Nanobody variants against a HicB family antitoxin

The target was a bacterial HicB family antitoxin of a type II toxin-antitoxin system.

Target sequence: MDFYTTVLRKSGDYWVALCLENGLVGQGDTKDEAIRKLKEAIESFEEELEKDSDVYSAPISIKELHEFLTVEGKEPISEEYELRAVHA

Starting nanobody sequence: DVQLVESGGGLVQAGGSLRLSCAASGFNFEDVLDYWGRQAPGKGREWVSFIDVEIGTPAYASSVKGRFTISRDNAKNTLYLQMNNLKPEDTALYYCAKLSVEGNRLRASWGQGTQVTVSS

Predicted starting complex, target first:
Amino acid sequence: MDFYTTVLRKSGDYWVALCLENGLVGQGDTKDEAIRKLKEAIESFEEELEKDSDVYSAPISIKELHEFLTVEGKEPISEEYELRAVHA
Amino acid sequence: DVQLVESGGGLVQAGGSLRLSCAASGFNFEDVLDYWGRQAPGKGREWVSFIDVEIGTPAYASSVKGRFTISRDNAKNTLYLQMNNLKPEDTALYYCAKLSVEGNRLRASWGQGTQVTVSS
């Protein structure tokens, strides 16, 4: 049972949740739905890792975080964000 | 481990101003992102502002844009939130967070929060 650092942004009519520790993503019509989808992705990944040690994920890079938040490092991509600790 | 301590909250009349501080102490990690959030009683958490340390361009929630200003003092390792033209709706526990690099990983640290109460 782990806590994951998650950055959410609103992209048009939906929310995207990005897990910083593994780069996995969830998407939904609401913040809660995006988080739920992210948790499902984490569970699926962990199941595959137990079956096959060659399955990989990696923490996001600083550049990837920057690209998630901004357009060319100048302007926020979105009007709505949230930084959240997610229990999964 | 980085420890974050907020200060500067209090009771203020509508239309007034406050300046919140978030002092960071502990290990000297490379800062990536500084973040202010708030939580009002009976409501969910809401972002207020963040600043990307490398680029220095701040972002603000629409509800505070034009009234609040995020800034940093790198020499003091302190994050600020200048809050002007305060409204009763701004009443909340204000907390800071910091993303930093520890080794090859991004890590989040969270403050305990400082209360801001805006009376009408």
């Amino acid at each position: 049972m782990d806590f994951y650092t998650t950055v959410l942004r609103k992209s048009g009519d939906y929310w995207v949740a990005l897990c910083l520790e593994n780069g996995l993503v969830g998407q939904g019509d609401t913040k809660d739905e995006a988080i739920r989808k992210l948790k499902e992705a984490i569970e699926s990944f962990e199941e595959e890792l137990e079956k096959d040690s060659d399955v990989y994920s990696a923490p996001i890079s600083i550049k990837e975080l920057h690209e998630f938040l901004t357009v060319e490092g100048k302007e926020p991509i979105s009007e709505e964000y949230e930084l959240r600790a997610v229990h999964a | 481990d980085v420890q974050l301590v907020e200060s500067g909250g209090g009771l203020v009349q509508a239309g007034g101003s406050l300046r919140l501080s978030c002092a960071a102490s502990g290990f000297n990690f490379e800062d990536v992102l500084d973040y202010w959030g708030r939580q009002a009683p009976g409501k969910g958490r809401e972002w207020v502002s963040f600043i990307d340390v490398e680029i220095g361009t701040p972002a603000y929630a629409s509800s505070v844009k034009g009234r609040f200003t995020i800034s940093r003092d790198n020499a003091k390792n302190t994050l600020y939130l200048q809050m002007n033209n305060l409204k009763p709706e701004d009443t909340a526990l204000y907390y800071c967070a910091k993303l930093s690099v520890e080794g090859n990983r991004l890590r989040a640290s969270w403050g305990q929060g400082t209360q801001v109460t805006v009376s009408s």

The structures and binding effects described here, however plausible, were computed and not measured.

The first variant changed Y to L at position 35, in the binder's CDR1. The tyrosine lay against target E82 and L83 and hydrogen bonded to the L83 backbone. The predicted verdict was a badly impaired binder, with no reliable placement on the target. Leucine lacks both the ring and the hydroxyl, and either loss may have mattered.

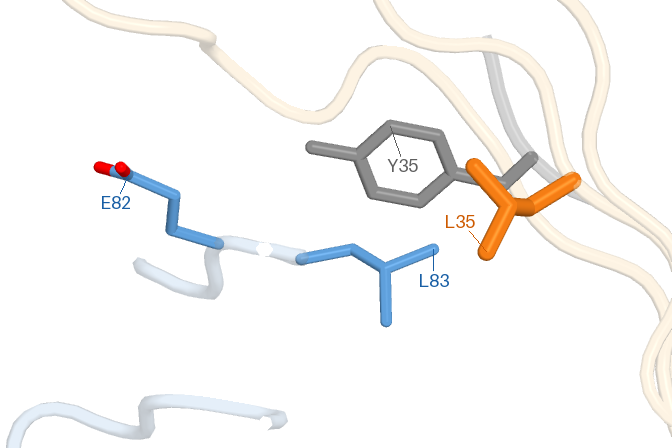
Y to L at position 35, with the old side chain gray, the new one orange and target E82 and L83 blue. Each close-up shows one of several predicted models, with close polar atoms joined by dashes; the text goes by what most predictions agree on, which may be fewer bonds.

Two CDR3 substitutions came together, L to F at position 99 and V to M at position 101. L99 touched target L20 and L83, and V101 touched target I62. The model suggested much lower affinity than the starting design's and gave no dependable pose. The larger side chains may have crowded this hydrophobic patch, though neither could be blamed individually.

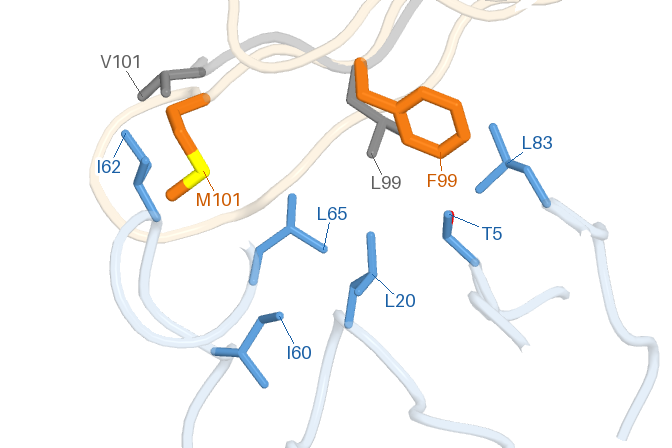
L to F at position 99 and V to M at position 101, overlaid on the earlier pose near target L20, I62 and L83.

The next variant paired I to D at position 55, in CDR2, with A to L at position 108, in CDR3. The old residues rested on target G73 and T5, respectively. Here predicted binding fell sharply, and the docking was uncertain. A charge in place of a nonpolar contact, extra bulk beside T5, or both could have been responsible.

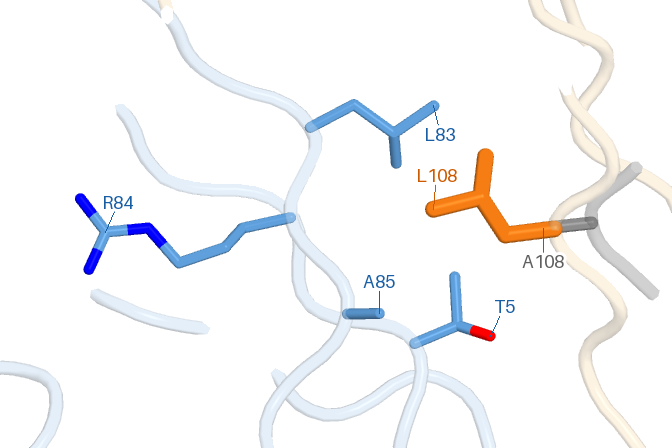
A to L at position 108, overlaid on the earlier pose near target T5, L83, R84 and A85.

Y to I at position 35 was combined with F to L at position 50. Y35 met target strand residues E82 and L83, while F50, in CDR2, met target L69 and Y81. The variant's modelled grip was far looser than the starting design's, and no clear pose emerged. Smaller aliphatic side chains probably covered this surface less well than the rings, but their effects were not separated.

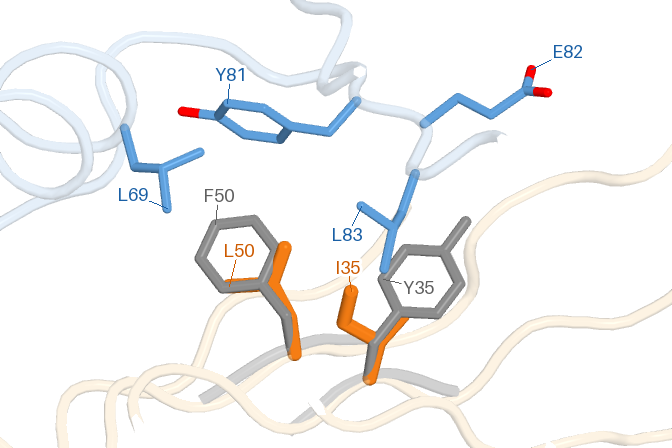
Y to I at position 35 and F to L at position 50, overlaid on the earlier pose near target L69, Y81, E82 and L83.

L to N at position 106 altered a CDR3 residue that only grazed target L20, I60, I62 and L65. Predicted affinity worsened greatly, leaving no trustworthy contacts to inspect. Those neighbours are all hydrophobic, so a polar amide probably shed water there without finding hydrogen bond partners.

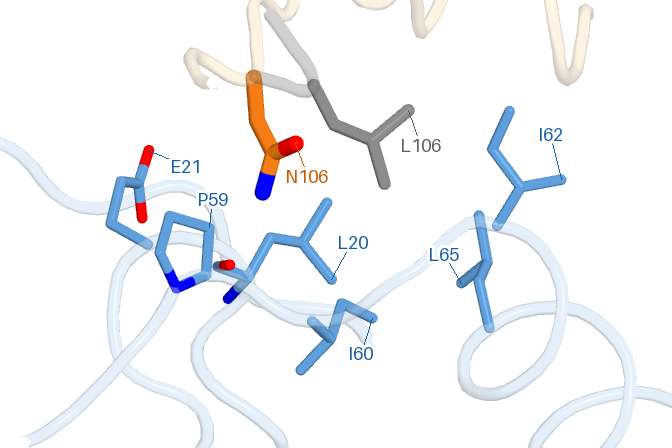
L to N at position 106, overlaid on the earlier pose among target L20, I60, I62 and L65.

D to Y at position 52 replaced a CDR2 aspartate that leaned on H66 in a target helix. The computed verdict was a much poorer binder. The complex could not be modelled with confidence, perhaps because the rigid ring was too large for the space beside the histidine.

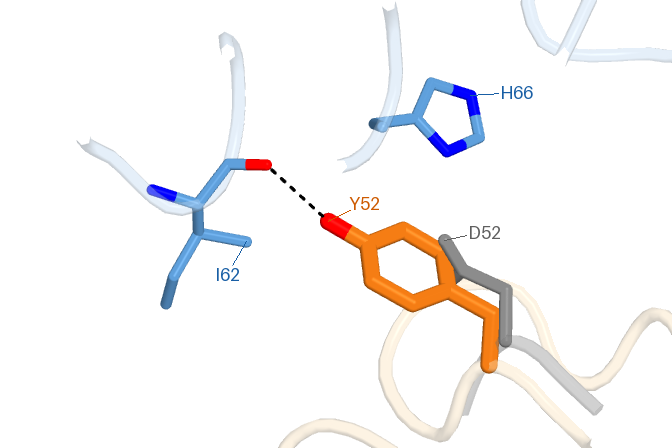
D to Y at position 52, near target I62 and H66.

E to G at position 30 removed a CDR1 side chain that had no consistent contact with the target. The model put affinity far below the starting design's and settled on no pose. The contacts did not explain this, although glycine may have made the loop more flexible.

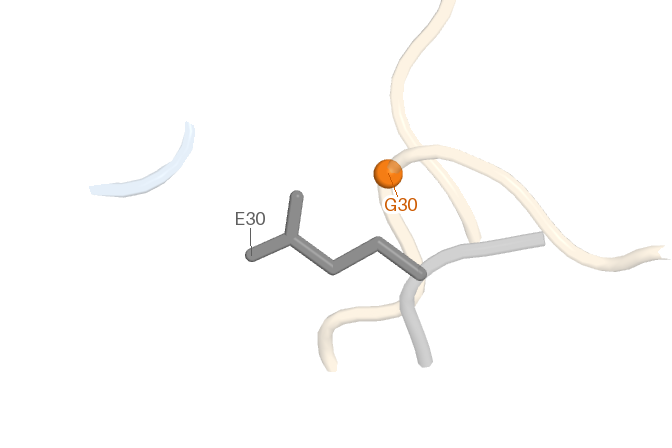
E to G at position 30, overlaid on the earlier pose, with no target residue close enough to draw.

L to W at position 99 changed the binder leucine lying against target L20 and L83. Here expected binding dropped steeply, with no convincing bound arrangement. Together with the earlier variant containing phenylalanine, this suggested that the site had room for leucine but little for an aromatic ring.

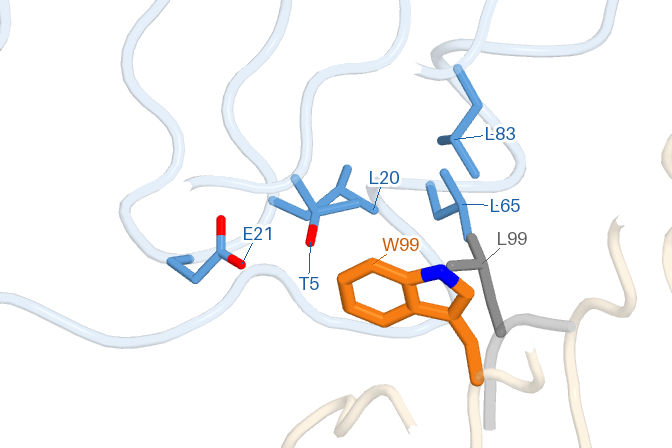
L to W at position 99, near target T5, L20, E21, L65 and L83.

R to Q at position 105 exchanged a CDR3 arginine that just brushed P59 in a target loop. The variant's predicted grip was tighter, and it replaced the starting design as the running best. Glutamine settled against P59, plausibly because a shorter, neutral side chain fitted beside the proline ring more easily than a long, charged one.

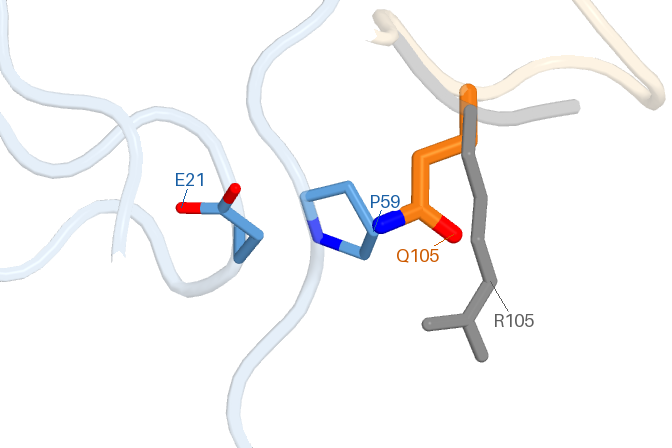
R to Q at position 105, near target E21 and P59.

With Q105 in place, Y to L at position 35 was tried again. Y35 still contacted target E82 and L83 and bonded to the L83 backbone. The predicted verdict was a binder severely impaired relative to the running best, again without a reliable pose. The gain in CDR3 apparently could not make up for the tyrosine's hold on the strand.

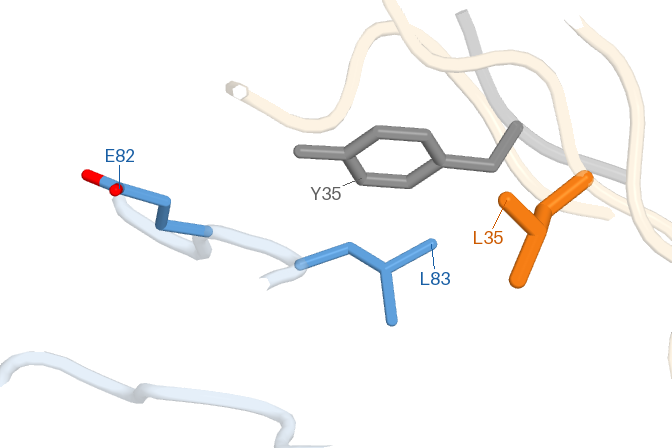
Y to L at position 35, beside target E82 and L83.

D to L at position 52 replaced an aspartate that, in the running best, hydrogen bonded to target H66. The model suggested far higher affinity, and the substitution was carried forward. Leucine pressed against H66 without that bond, while binder A108 lost its contact with target T5. Nonpolar packing on the histidine seemed worth more than the polar interaction, provided the side chain was less bulky than tyrosine.

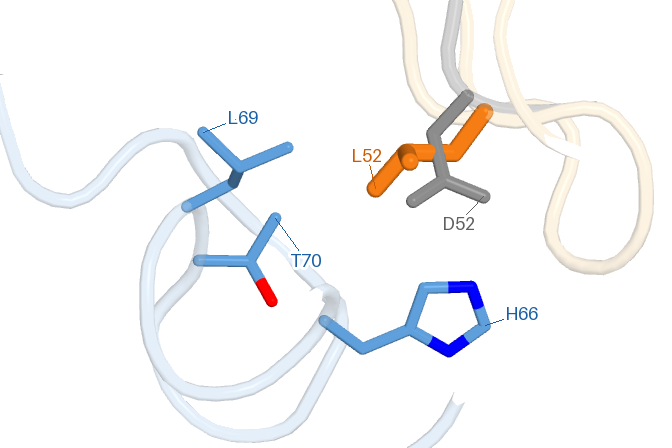
D to L at position 52, near target H66, L69 and T70.

P to A at position 58, in CDR2, came with L to I at position 106. P58 lightly touched target P76, and L106 by now sat against target L20 and L65. Here predicted binding rose, and both substitutions joined the running best. A58 remained at the edge of P76, while I106 kept the leucine's contacts and added target I62. Elsewhere, binder T57 gained target E75, while binder E54 and L99 stopped packing against target H66 and L20, respectively. Isoleucine's branching may have suited the hydrophobic patch, or removing proline may have let CDR2 adjust; neither was tested alone.

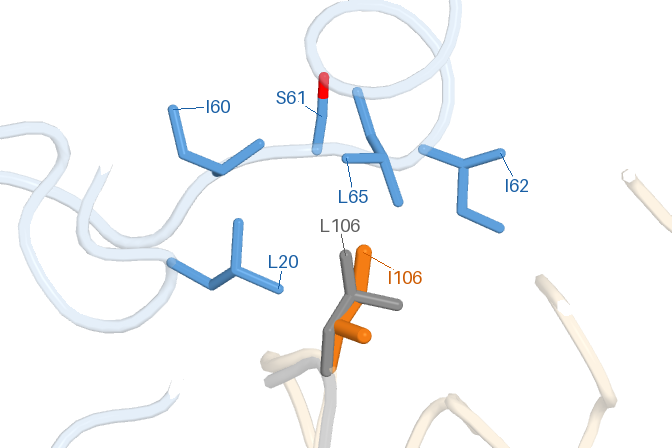
L to I at position 106, among target L20, I60, I62 and L65.

L to Q at position 52 changed the leucine resting on target H66. The variant's modelled grip was looser than that of the running best. Glutamine reached target H66 and L69, and binder W47 picked up target E79, but binder T57 lost target E75. Wider contact did not help, probably because a polar amide suited this site less well than a hydrocarbon.

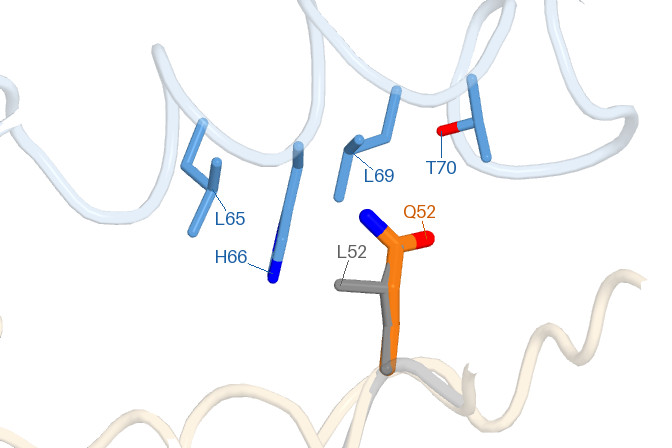
L to Q at position 52, near target L65, H66, L69 and T70.

L to D at position 52 was paired with I to G at position 55. Both old residues touched target H66, and I55 also touched target G73. Computed affinity worsened markedly. Aspartate recovered its hydrogen bond to H66, but glycine made no lasting contact, and binder I106 lost target L20. Reduced nonpolar cover around H66 was a likely cause, with each substitution's share unknown.

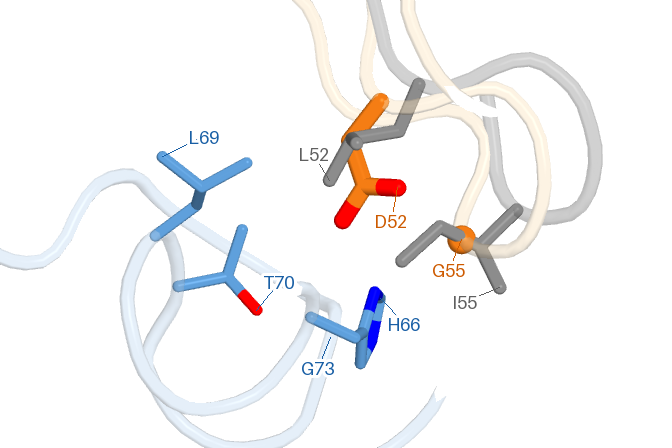
L to D at position 52 and I to G at position 55, near target H66, L69, T70 and G73.

E to S at position 54 accompanied I to L at position 55. E54 skimmed target I62 and H66, while I55 lay against target H66 and G73. The predicted verdict was a roughly equivalent binder, so the running best stood. Leucine kept the isoleucine's contacts and serine stayed marginal to H66, which probably explained why little changed.

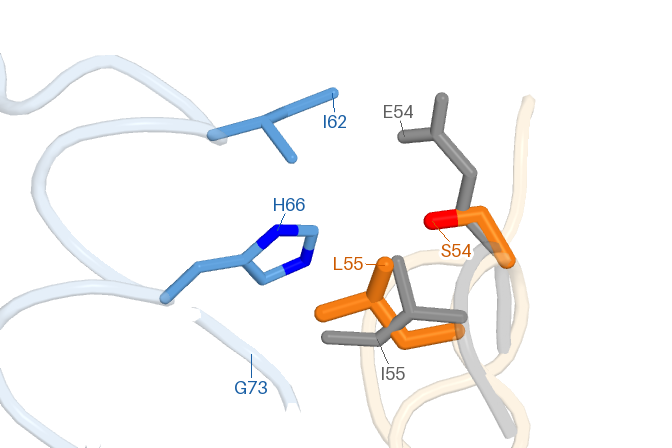
E to S at position 54 and I to L at position 55, near target I62, H66 and G73.

E to G at position 30 was repeated on the running best, where the glutamate faintly touched target I62. The model left affinity about where it was, and the substitution was not kept. Glycine had no stable contact. Given the large loss in the starting design, the interface may by now have been better able to tolerate a flexible CDR1.

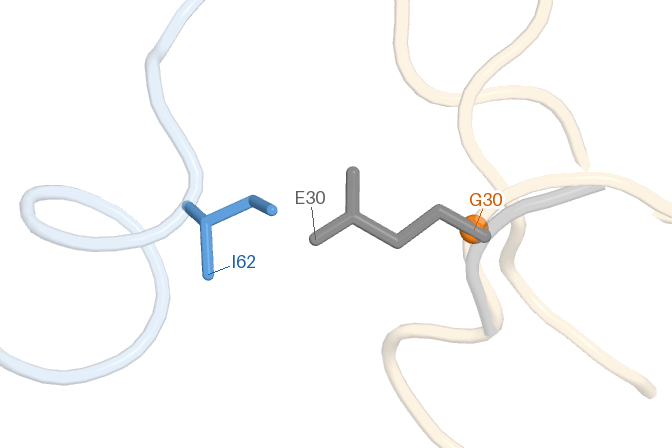
E to G at position 30, near target I62.

The best design overall carried D to L at position 52, P to A at position 58, R to Q at position 105 and L to I at position 106. It was predicted to bind far better than the start, with a confidently modelled interface.

Final sequence: DVQLVESGGGLVQAGGSLRLSCAASGFNFEDVLDYWGRQAPGKGREWVSFILVEIGTAAYASSVKGRFTISRDNAKNTLYLQMNNLKPEDTALYYCAKLSVEGNQIRASWGQGTQVTVSS

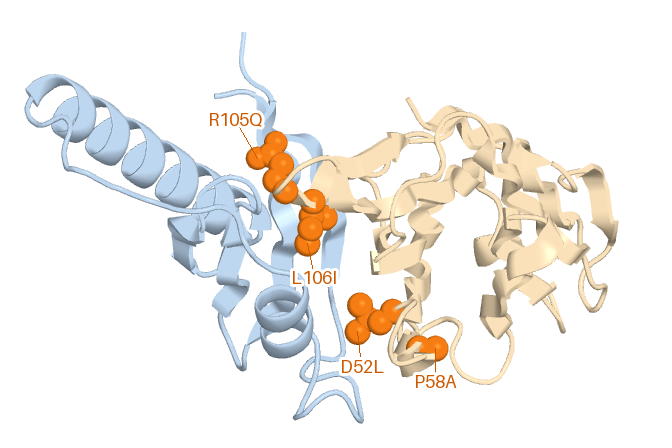
The whole final complex, with the target pale blue, the binder pale orange and the side chains that differ from the start as orange spheres.

The predictions favored a binder that laid aromatic side chains along target residues E80 to R84. Binder Y35 met E82 and L83 and bonded to the L83 backbone, and binder F50 met L69 and Y81. The framework residues W47 and W110 also lined this stretch, though neither was varied. Around target H66 and G73, the predictions favored medium-sized nonpolar side chains, with leucine at binder position 52 and isoleucine or leucine at 55, while binder T57 bonded to the G73 backbone. The target's hydrophobic L20, I62, L65 and L83 were best matched by aliphatic residues at binder positions 99, 101 and 106, with a neutral glutamine at 105 beside target P59.

The predictions argued against an aliphatic replacement for binder Y35, a large ring at 52 or 99, and a polar side chain at 52 or 106, even where the one at 52 offered a hydrogen bond. Aspartate or glycine at 55, leucine at 50 or 108 and methionine at 101 appeared only in losing pairs and so remained suspect, while the cost of glycine at 30 depended on the rest of the design.